A nanobody against a Selenomonas protein-glutamate methylesterase

A phenylalanine on a loop just ahead of a helix is the landmark of this site on the target, a protein-glutamate methylesterase from Selenomonas. In the starting model, side chains from the nanobody's framework and all three CDRs gathered around its ring.

Target sequence: MQTVITGLPENFPCPVVVVQHMPAGFTNALAGRLHSVSRVQVREARDGDLLEPGCVYIAPGSHHLRVLHEAGARRIALSDEPPVGNHRPAVNVMYDSVAHLGKDVVAVILTGMGSDGREGMRKIKENGGYCIAQDEATCVVYGMPKSVIDAGLADEICPLPQIAQAIEAAVRR

Starting nanobody: QLQLVESGGGLVQAGGSMRLSCAASRNGDFDMWGWHRQAPGKQRELVAKILDGRSSAADSVKGRFTISRDNTKNTVYLQMNSLKVEDTAVYYCAAWDDEGDLFYWGQGTQVTVSS

Predicted structure:
């Protein structure tokens, strides 16, 4: 994640929402570190945050995160519903909340254990979103990327050092 | 596969001190370490964390518990002072590696504080 977020340019034209499988308290510290070493703004997401260009929102541990679309604005909604697939936050919960946005979505899956994100990414791709998976060679755990690649969901398969550039190219398409 | 192994738990009287250790099975460059605990009938909660030499503790243990890291080894410690009966729990070490997007848990060590 750090390689990708630090690779984003100053004035990146899109908001970024991140789900990391980690407990509460860790996500706040991670957001602070990433903010200090990145050219973009990075914060732990709060309930009700408005999504702004050039800002990265990290889902707080122990909460699900959705993006809501109300009155011409996109905002963070946090909830304490039970874990999905043994995860809270779950990638699929966040992906499901944006899948209807179609071509406005660039979805990225990085190294990780299990298959969280596959079904949400399927919905994003079916609605015209662009899907990027980290390649096997740069994964420490080739689980989550493998699950989406085997399902034929990846529009692009990238080594980790190239993913930020791939994101930038995809948002300009 | 990487493993985290806690040690140093046991029985201690209230007001006493105890030091927990957590060692990783291999050397690695972990970005963040933490200690969590789970008391009977409660959810696992963060006790202390350390990132880039900056440490913090949960309000319930602030001033009594200190996390520290051995800079030359993949080892972290939890120094627990002025222990209370409510500190009785299984204590878990945790570590996070950004490159692998992996969060590791230890198996836990029991700490029992008697009155």
């Amino acid at each position: 994640m750090q390689t990708v977020i630090t690779g984003l340019p100053e004035n990146f034209p899109c908001p970024v929402v991140v789900v990391q499988h980690m407990p509460a308290g860790f996500t706040n510290a991670l957001a602070g570190r990433l903010h200090s070493v990145s050219r973009v703004q990075v914060r732990e997401a709060r309930d009700g945050d408005l999504l702004e260009p050039g800002c990265v929102y990290i889902a707080p541990g122990s909460h699900h995160l959705r993006v809501l679309h109300e009155a011409g604005a996109r905002r963070i909604a946090l909830s304490d519903e039970p874990p999905v697939g043994n995860h809270r936050p779950a990638v699929n919960v966040m992906y499901d909340s944006v899948a209807h946005l179609g071509k406005d979505v660039v979805a990225v899956i990085l190294t990780g254990m299990g298959s969280d994100g596959r079904e949400g990414m399927r919905k994003i791709k079916e609605n015209g979103g662009y899907c990027i998976a980290q390649d096997e060679a740069t994964c420490v755990v080739y689980g989550m990327p493998k699950s989406v690649i085997d399902a034929g969901l990846a529009d692009e398969i990238c080594p980790l050092p190239q993913i930020a550039q791939a994101i930038e190219a995809a948002v300009r398409r | 596969q990487l493993q985290l192994v806690e040690s140093g738990g046991g029985l201690v009287q209230a007001g006493g001190s105890m030091r927990l250790s957590c060692a990783a099975s291999r050397n690695g460059d972990f970005d963040m370490w933490g200690w969590h605990r789970q008391a009977p009938g409660k959810q696992r909660e963060l006790v202390a964390k350390i990132l880039d030499g900056r440490s913090s503790a949960a309000d319930s243990v602030k001033g009594r518990f200190t996390i520290s890291r051995d800079n030359t080894k993949n080892t972290v410690y939890l120094q627990m002072n002025s222990l209370k009966v409510e500190d009785t729990a299984v204590y878990y070490c945790a570590a996070w590696d950004d490159e692998g997007d992996l969060f590791y848990w230890g198996q836990g060590t029991q700490v029992t504080v008697s009155s």

All structures and effects on binding described here were predicted by a model, and none was measured at the bench. Numbering runs sequentially along each chain and follows no antibody scheme. Substitutions are always in the nanobody, and each design was made from and compared with the best one so far, called the parent.

The first design carried A94R at the base of CDR3, where alanine only grazed the target's Phe26. It ranked far lower, and the model could not place the nanobody reliably. A long, charged side chain probably had no comfortable fit beside that ring.

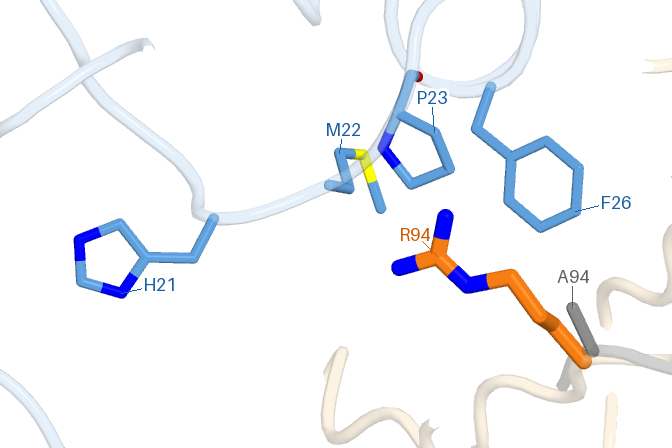
A94R laid onto the parent's pose, with the old side chain gray, the new one orange and target residues, including Pro23 and Phe26, blue. In every panel, a dashed line is a polar contact in that particular model; the discussion ignores those that don't recur across predictions.

A94L replaced the same alanine at the edge of target Phe26. This was predicted to improve binding, and the design became the parent. Leu94 rested against target Pro23 and Phe26, while the nanobody's Lys49 gained a hydrogen bond to the backbone of target Gly25. In this background, leucine seemed to fill a nonpolar gap without burying a charge.

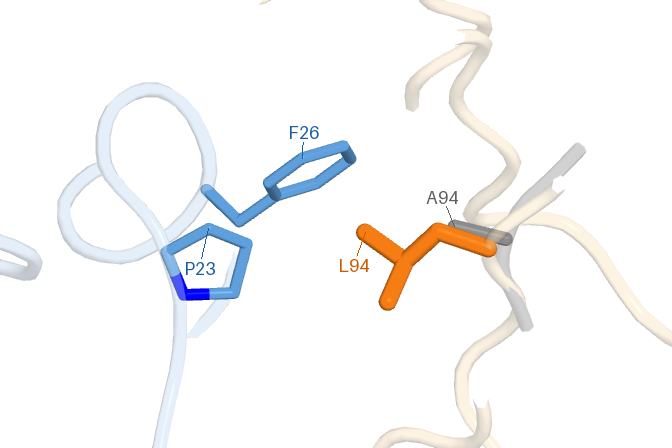
A94L beside target Pro23 and Phe26.

Next came D31Y in CDR1 with L102G and F103W in CDR3. Asp31 had formed a salt bridge with target Arg33, Leu102 had touched target Val141, and Phe103 had covered target Met22 and Phe26. The combination was predicted to be very harmful. Tyr31 lay against the arginine and Trp103 added target Pro23 to the old contacts, but Gly102 held nothing steadily, making the missing leucine a plausible cause.

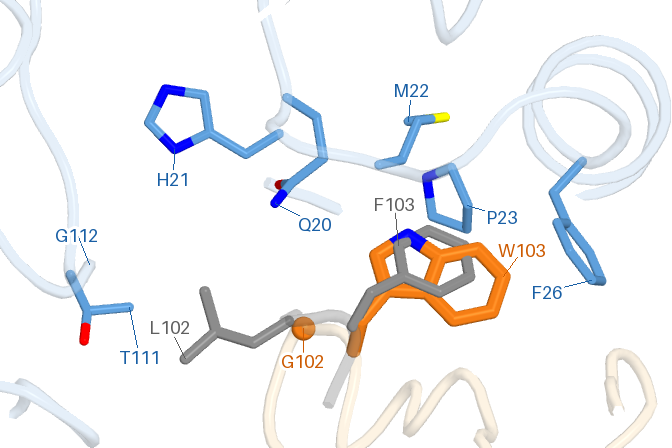
F103W and L102G near target Met22, Pro23, Phe26 and Thr111.

In CDR2, L51N changed a leucine that sat against the target's Phe26 and Ala29. The design ranked far below the parent and had no dependable docking arrangement. Asparagine is close to leucine in size, so its polar amide was likely a poor match for this greasy patch.

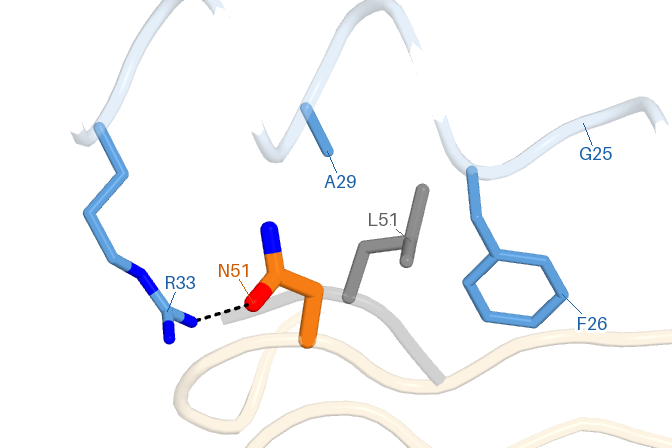
L51N facing target Gly25, Phe26, Ala29 and Arg33.

L102G and F103W were then tried with Asp31 retained, again replacing the leucine on target Val141 and the phenylalanine on target Met22 and Phe26. The pair was predicted to impair binding severely. Trp103 kept the phenylalanine's partners, whereas Gly102 had no lasting contact. The earlier drop therefore did not require D31Y, although the two CDR3 changes remained unseparated.

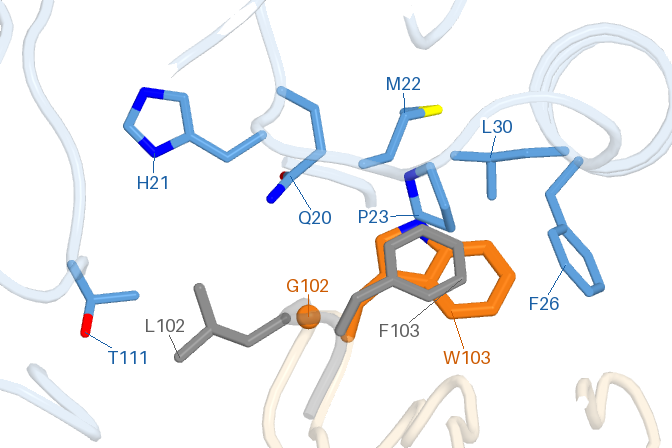
F103W and L102G with target Met22, Phe26, Leu30 and Thr111.

Another design combined D52W in CDR2 with E99V and G100L in CDR3. Asp52 had made a salt bridge to target Arg33, while Glu99 and Gly100 had brushed target Val140, the glycine also skimming target Thr111. It ranked much lower, with no trustworthy complex to inspect. Losing the charge pair or the glycine's flexibility could each have contributed.

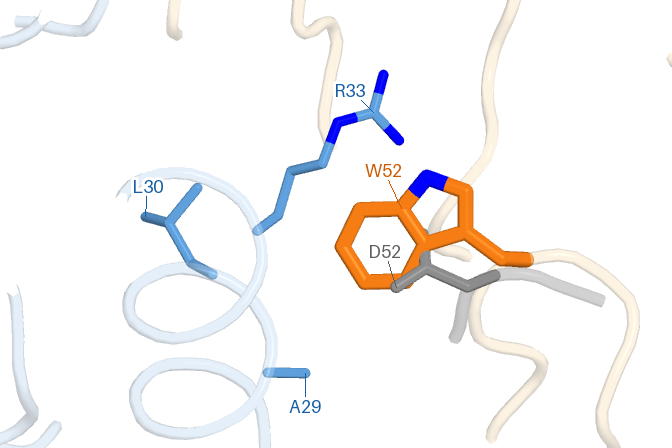
D52W next to target Ala29, Leu30 and Arg33.

L51R, G100L and L102R altered the leucine on target Phe26 and Ala29, the glycine near target Thr111 and Val140, and the leucine on target Val141. Together they were predicted to be strongly harmful. The placement was uncertain, but putting charges against two nonpolar patches was a likely liability.

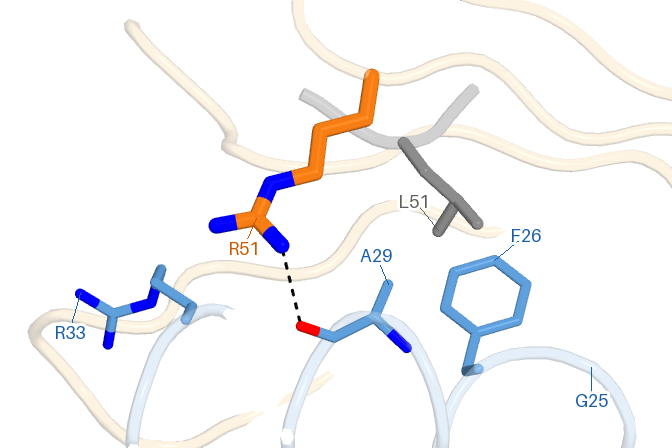
L51R alongside target Phe26, Ala29 and Arg33.

M32F, in CDR1, was joined by L102M and F103T. Met32 had lain along the target helix at Ala29, Leu30 and Arg33, and the CDR3 pair had met target Val141, Met22 and Phe26. This design ranked far lower. No convincing binding mode emerged, so the contacts could not show which substitution mattered.

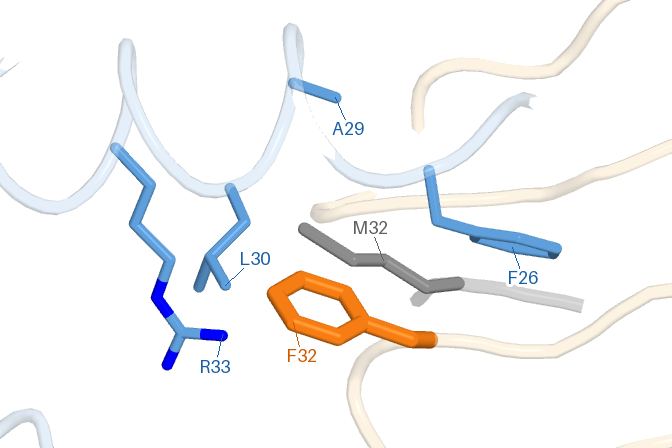
M32F among target Phe26, Ala29, Leu30 and Arg33.

D98P, L102I and F103S all fell in CDR3. In the parent, Asp98 paired with target Arg33, Leu102 met target Val141, and Phe103 leaned on target Met22 and Phe26. The set was predicted to impair binding greatly, and the nanobody shifted. Pro98 made a backbone hydrogen bond to target Gln20 and Ile102 still reached the valine, but Ser103 only skimmed target His21 and Pro23. The lost ring and salt bridge may both have been costly.

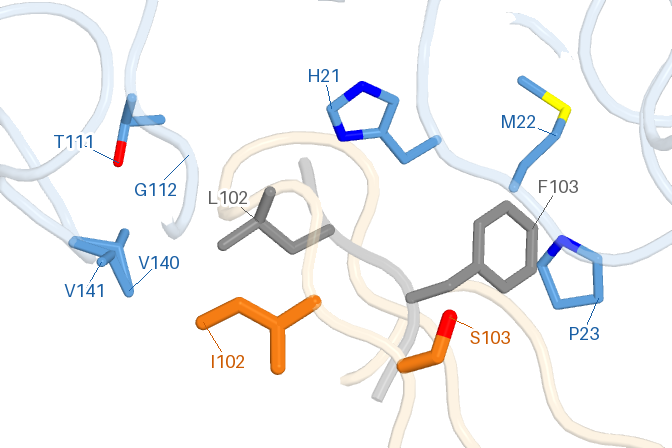
L102I and F103S near target His21, Met22, Pro23 and Val141.

D31Y and D101S replaced two aspartates. Asp31 had paired with target Arg33. Asp101, in CDR3, had touched target Met1, hydrogen bonded to the backbone of target Met1 and Gln2, and used its own backbone to bond to target Gln20. The change was predicted to be harmless but no real gain, so the parent stayed. Tyr31 rested on the arginine, and Ser101 kept all but the Gln2 bond. Elsewhere, the nanobody's Trp96 gained target Met22 while Leu94 lost target Pro23, suggesting an even trade.

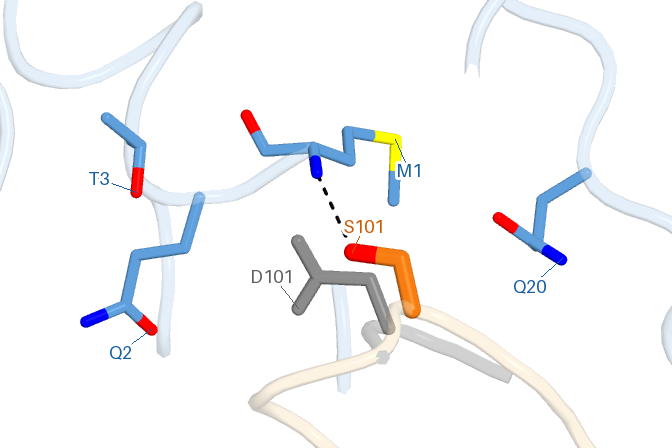
D101S beside target Met1, Gln2 and Gln20.

The following design repeated D31Y and D101S and added L94A, removing the leucine that touched target Pro23 and Phe26. It ranked higher than the parent, and all three substitutions were carried forward. Tyr31 lay on target Arg33, Ser101 bonded to target Met1 and Gln20, and Ala94 had no steady partner. Only position 94 differed from the preceding design, so leucine's advantage apparently depended on the surrounding sequence. The contacts did not explain the reversal.

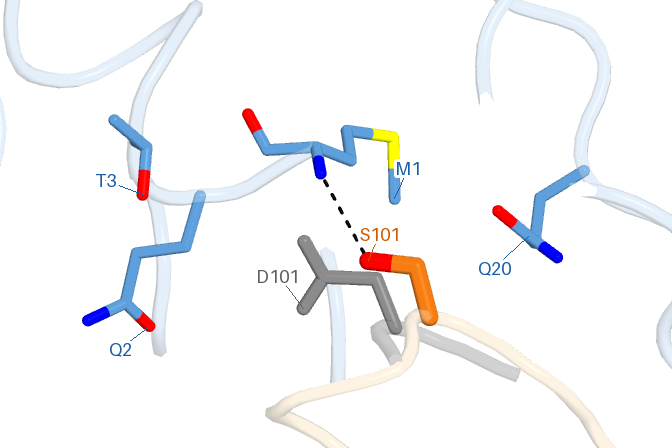
D101S with target Met1, Gln2, Thr3 and Gln20.

W96S, L102P and F103Y were made in this parent's CDR3. Trp96 had spanned target Met1, Gln20, Met22 and Leu30; Leu102 had met target Gly112, Val140 and Val141; and Phe103 had covered target Met22, Pro23 and Phe26. The result ranked far lower, with the nanobody repositioned. Tyr103 kept the ring's partners and Pro102 moved to target Gln20 and Thr111, but Ser96 scarcely reached target Met22. Serine and proline probably could not replace the lost nonpolar surface.

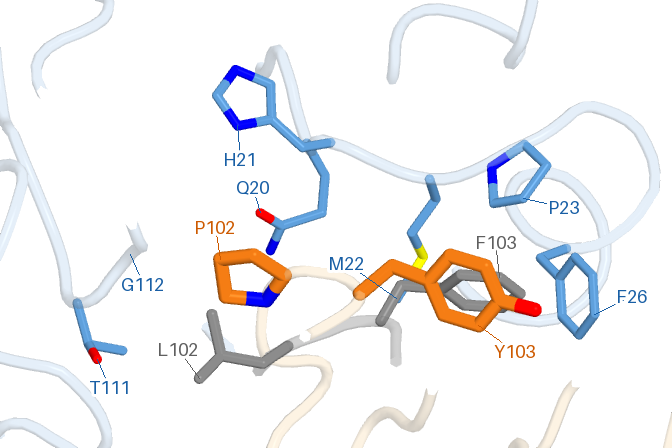
F103Y and L102P near target Gln20, His21, Met22, Phe26 and Thr111.

S101D and F103W changed the serine bonded to target Met1 and Gln20 and the ring over target Met22, Pro23 and Phe26. They were predicted to be helpful, and this design became the parent. Asp101 touched target Met1 and bonded to the backbone of target Met1 and Gln2, while Trp103 spread a larger ring over the same patch as before. Either could have supplied the gain. Tryptophan's acceptance here cast more suspicion on L102G in the earlier designs, though those also carried Leu94.

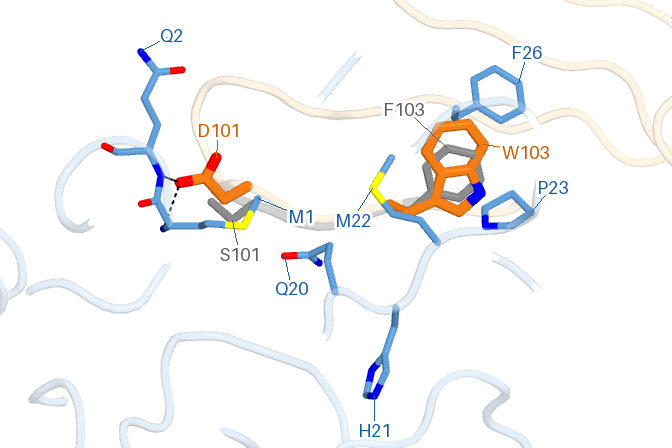
F103W and S101D with target Met1, Gln2, Met22, Pro23 and Phe26.

W96F and L102F replaced the tryptophan on target Met1, Gln20, Met22 and Leu30 and the leucine now on target Thr111, Val140 and Val141. These were predicted to impair binding substantially. Phe96 kept only target Met22 and Leu30, and Phe102 met target Gly112 and Val141. Both positions stayed hydrophobic, which suggested that size and shape mattered too.

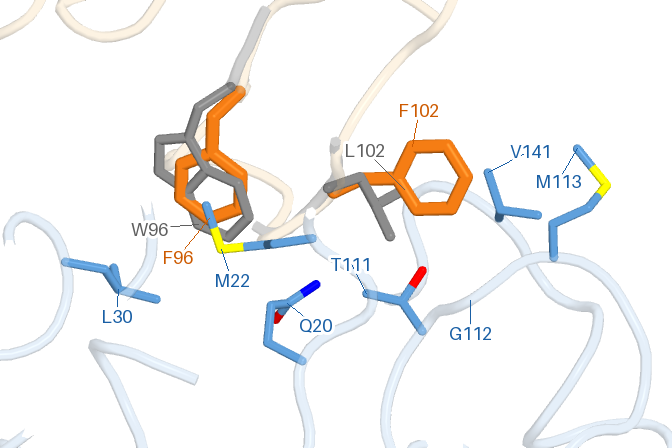
L102F and W96F among target Met22, Leu30, Gly112 and Val141.

In CDR1, Y31T and M32L exchanged the tyrosine on target Arg33 and the methionine now on target Phe26. The design ranked much lower and could not be docked with confidence. The shorter, branched replacements may have followed this surface poorly, but their effects were not separable.

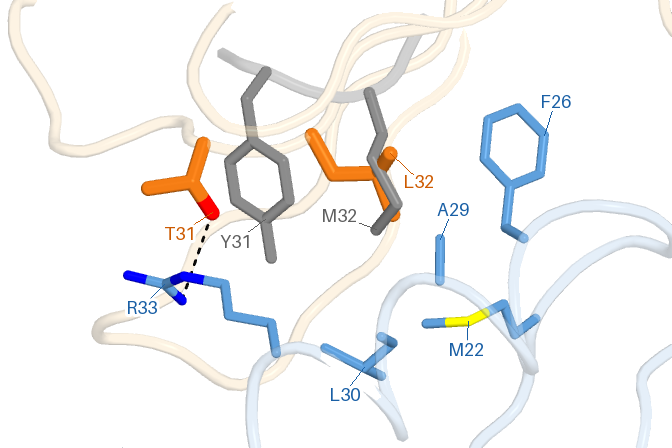
M32L and Y31T facing target Phe26, Leu30 and Arg33.

W96A and Y104I took two aromatics from CDR3, the tryptophan reaching target Met1, Gln20, Met22 and Leu30 and a tyrosine on target Met113. This was predicted to be highly harmful. Ala96 made only glancing contact with target Met22 and Ile104 had no consistent partner, so lost packing was the likely reason.

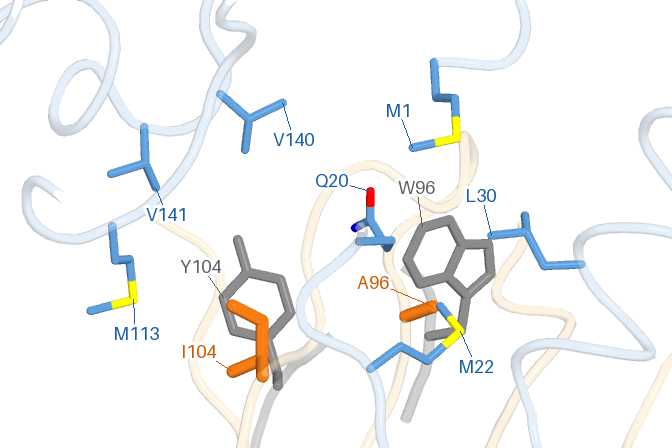
W96A and Y104I near target Gln20, Met22, Leu30 and Met113.

Y31F, L51F and L102V involved every CDR. Tyr31 had touched target Arg33, Leu51 target Phe26 and Ala29, and Leu102 target Thr111, Val140 and Val141. The design ranked far below the parent. Phe31 met target Ala29 and Arg33, but Phe51 lost target Phe26, Val102 merely brushed target Thr111, and the nanobody's Asp52 lost its salt bridge. Any of these losses might have contributed.

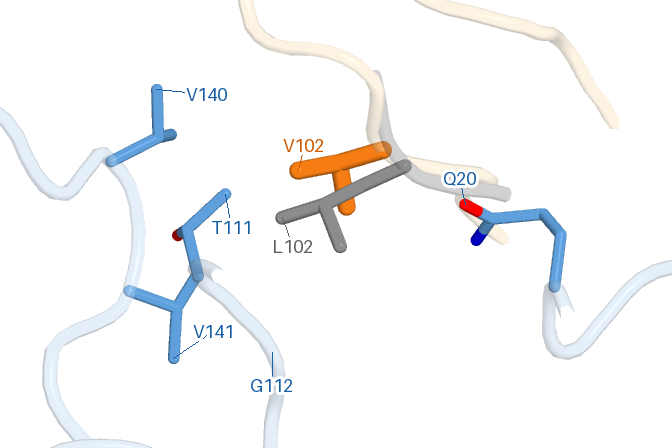
L102V beside target Thr111, Val140 and Val141.

L51F was also made alone, at the leucine bridging target Phe26 and Ala29. It was predicted to impair binding sharply. Phe51 retained only the alanine contact, suggesting that a rigid ring could not settle where leucine had.

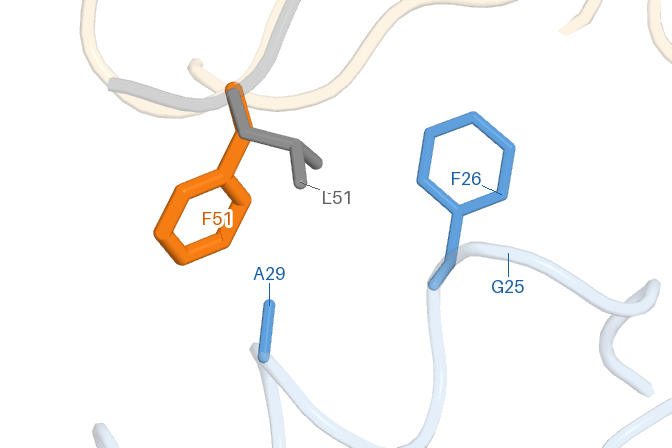
L51F with target Gly25, Phe26 and Ala29.

The best design overall was the one produced by S101D and F103W. With positions 94 and 101 back at their original residues, it differed from the start only by D31Y and F103W. It ranked far higher than the start, and its interface was modelled with confidence.

Best design: QLQLVESGGGLVQAGGSMRLSCAASRNGDFYMWGWHRQAPGKQRELVAKILDGRSSAADSVKGRFTISRDNTKNTVYLQMNSLKVEDTAVYYCAAWDDEGDLWYWGQGTQVTVSS

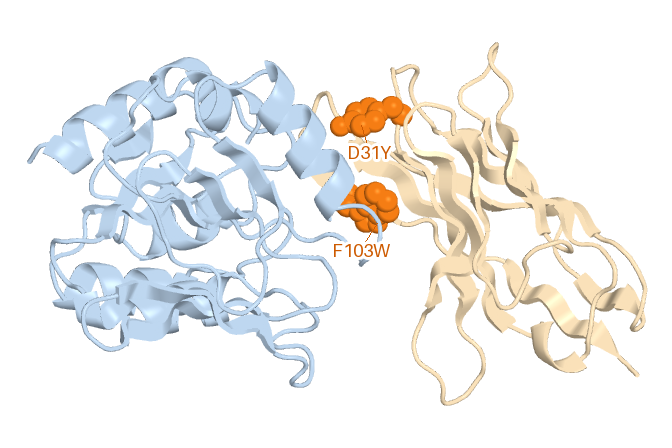
The whole final complex, with the target pale blue, the nanobody pale orange and the side chains changed by D31Y and F103W as orange spheres.

The predictions favor a binder that encloses target Phe26, here with Met32, His36, Leu46, Lys49, Leu51 and Trp103. The clearest preference is for leucine at 51, where both a polar and an aromatic replacement ranked far lower on their own. Evidence from combined substitutions favors tryptophan at 96 and a large aromatic at 103 around target Met22, and leucine at 102 against target Val141. At the rim, the favored arrangement has Tyr31 and an acidic Asp52 on target Arg33, a hydrogen bonding side chain at 101 for the target's N-terminal backbone, and Tyr104 on target Met113.

At binder position 94, the predictions favor alanine or leucine, depending on context, and argue against arginine. They also argue against designs that shrink the aromatics at 96 or 103 or exchange the leucines at 51 or 102, even for other hydrophobic residues.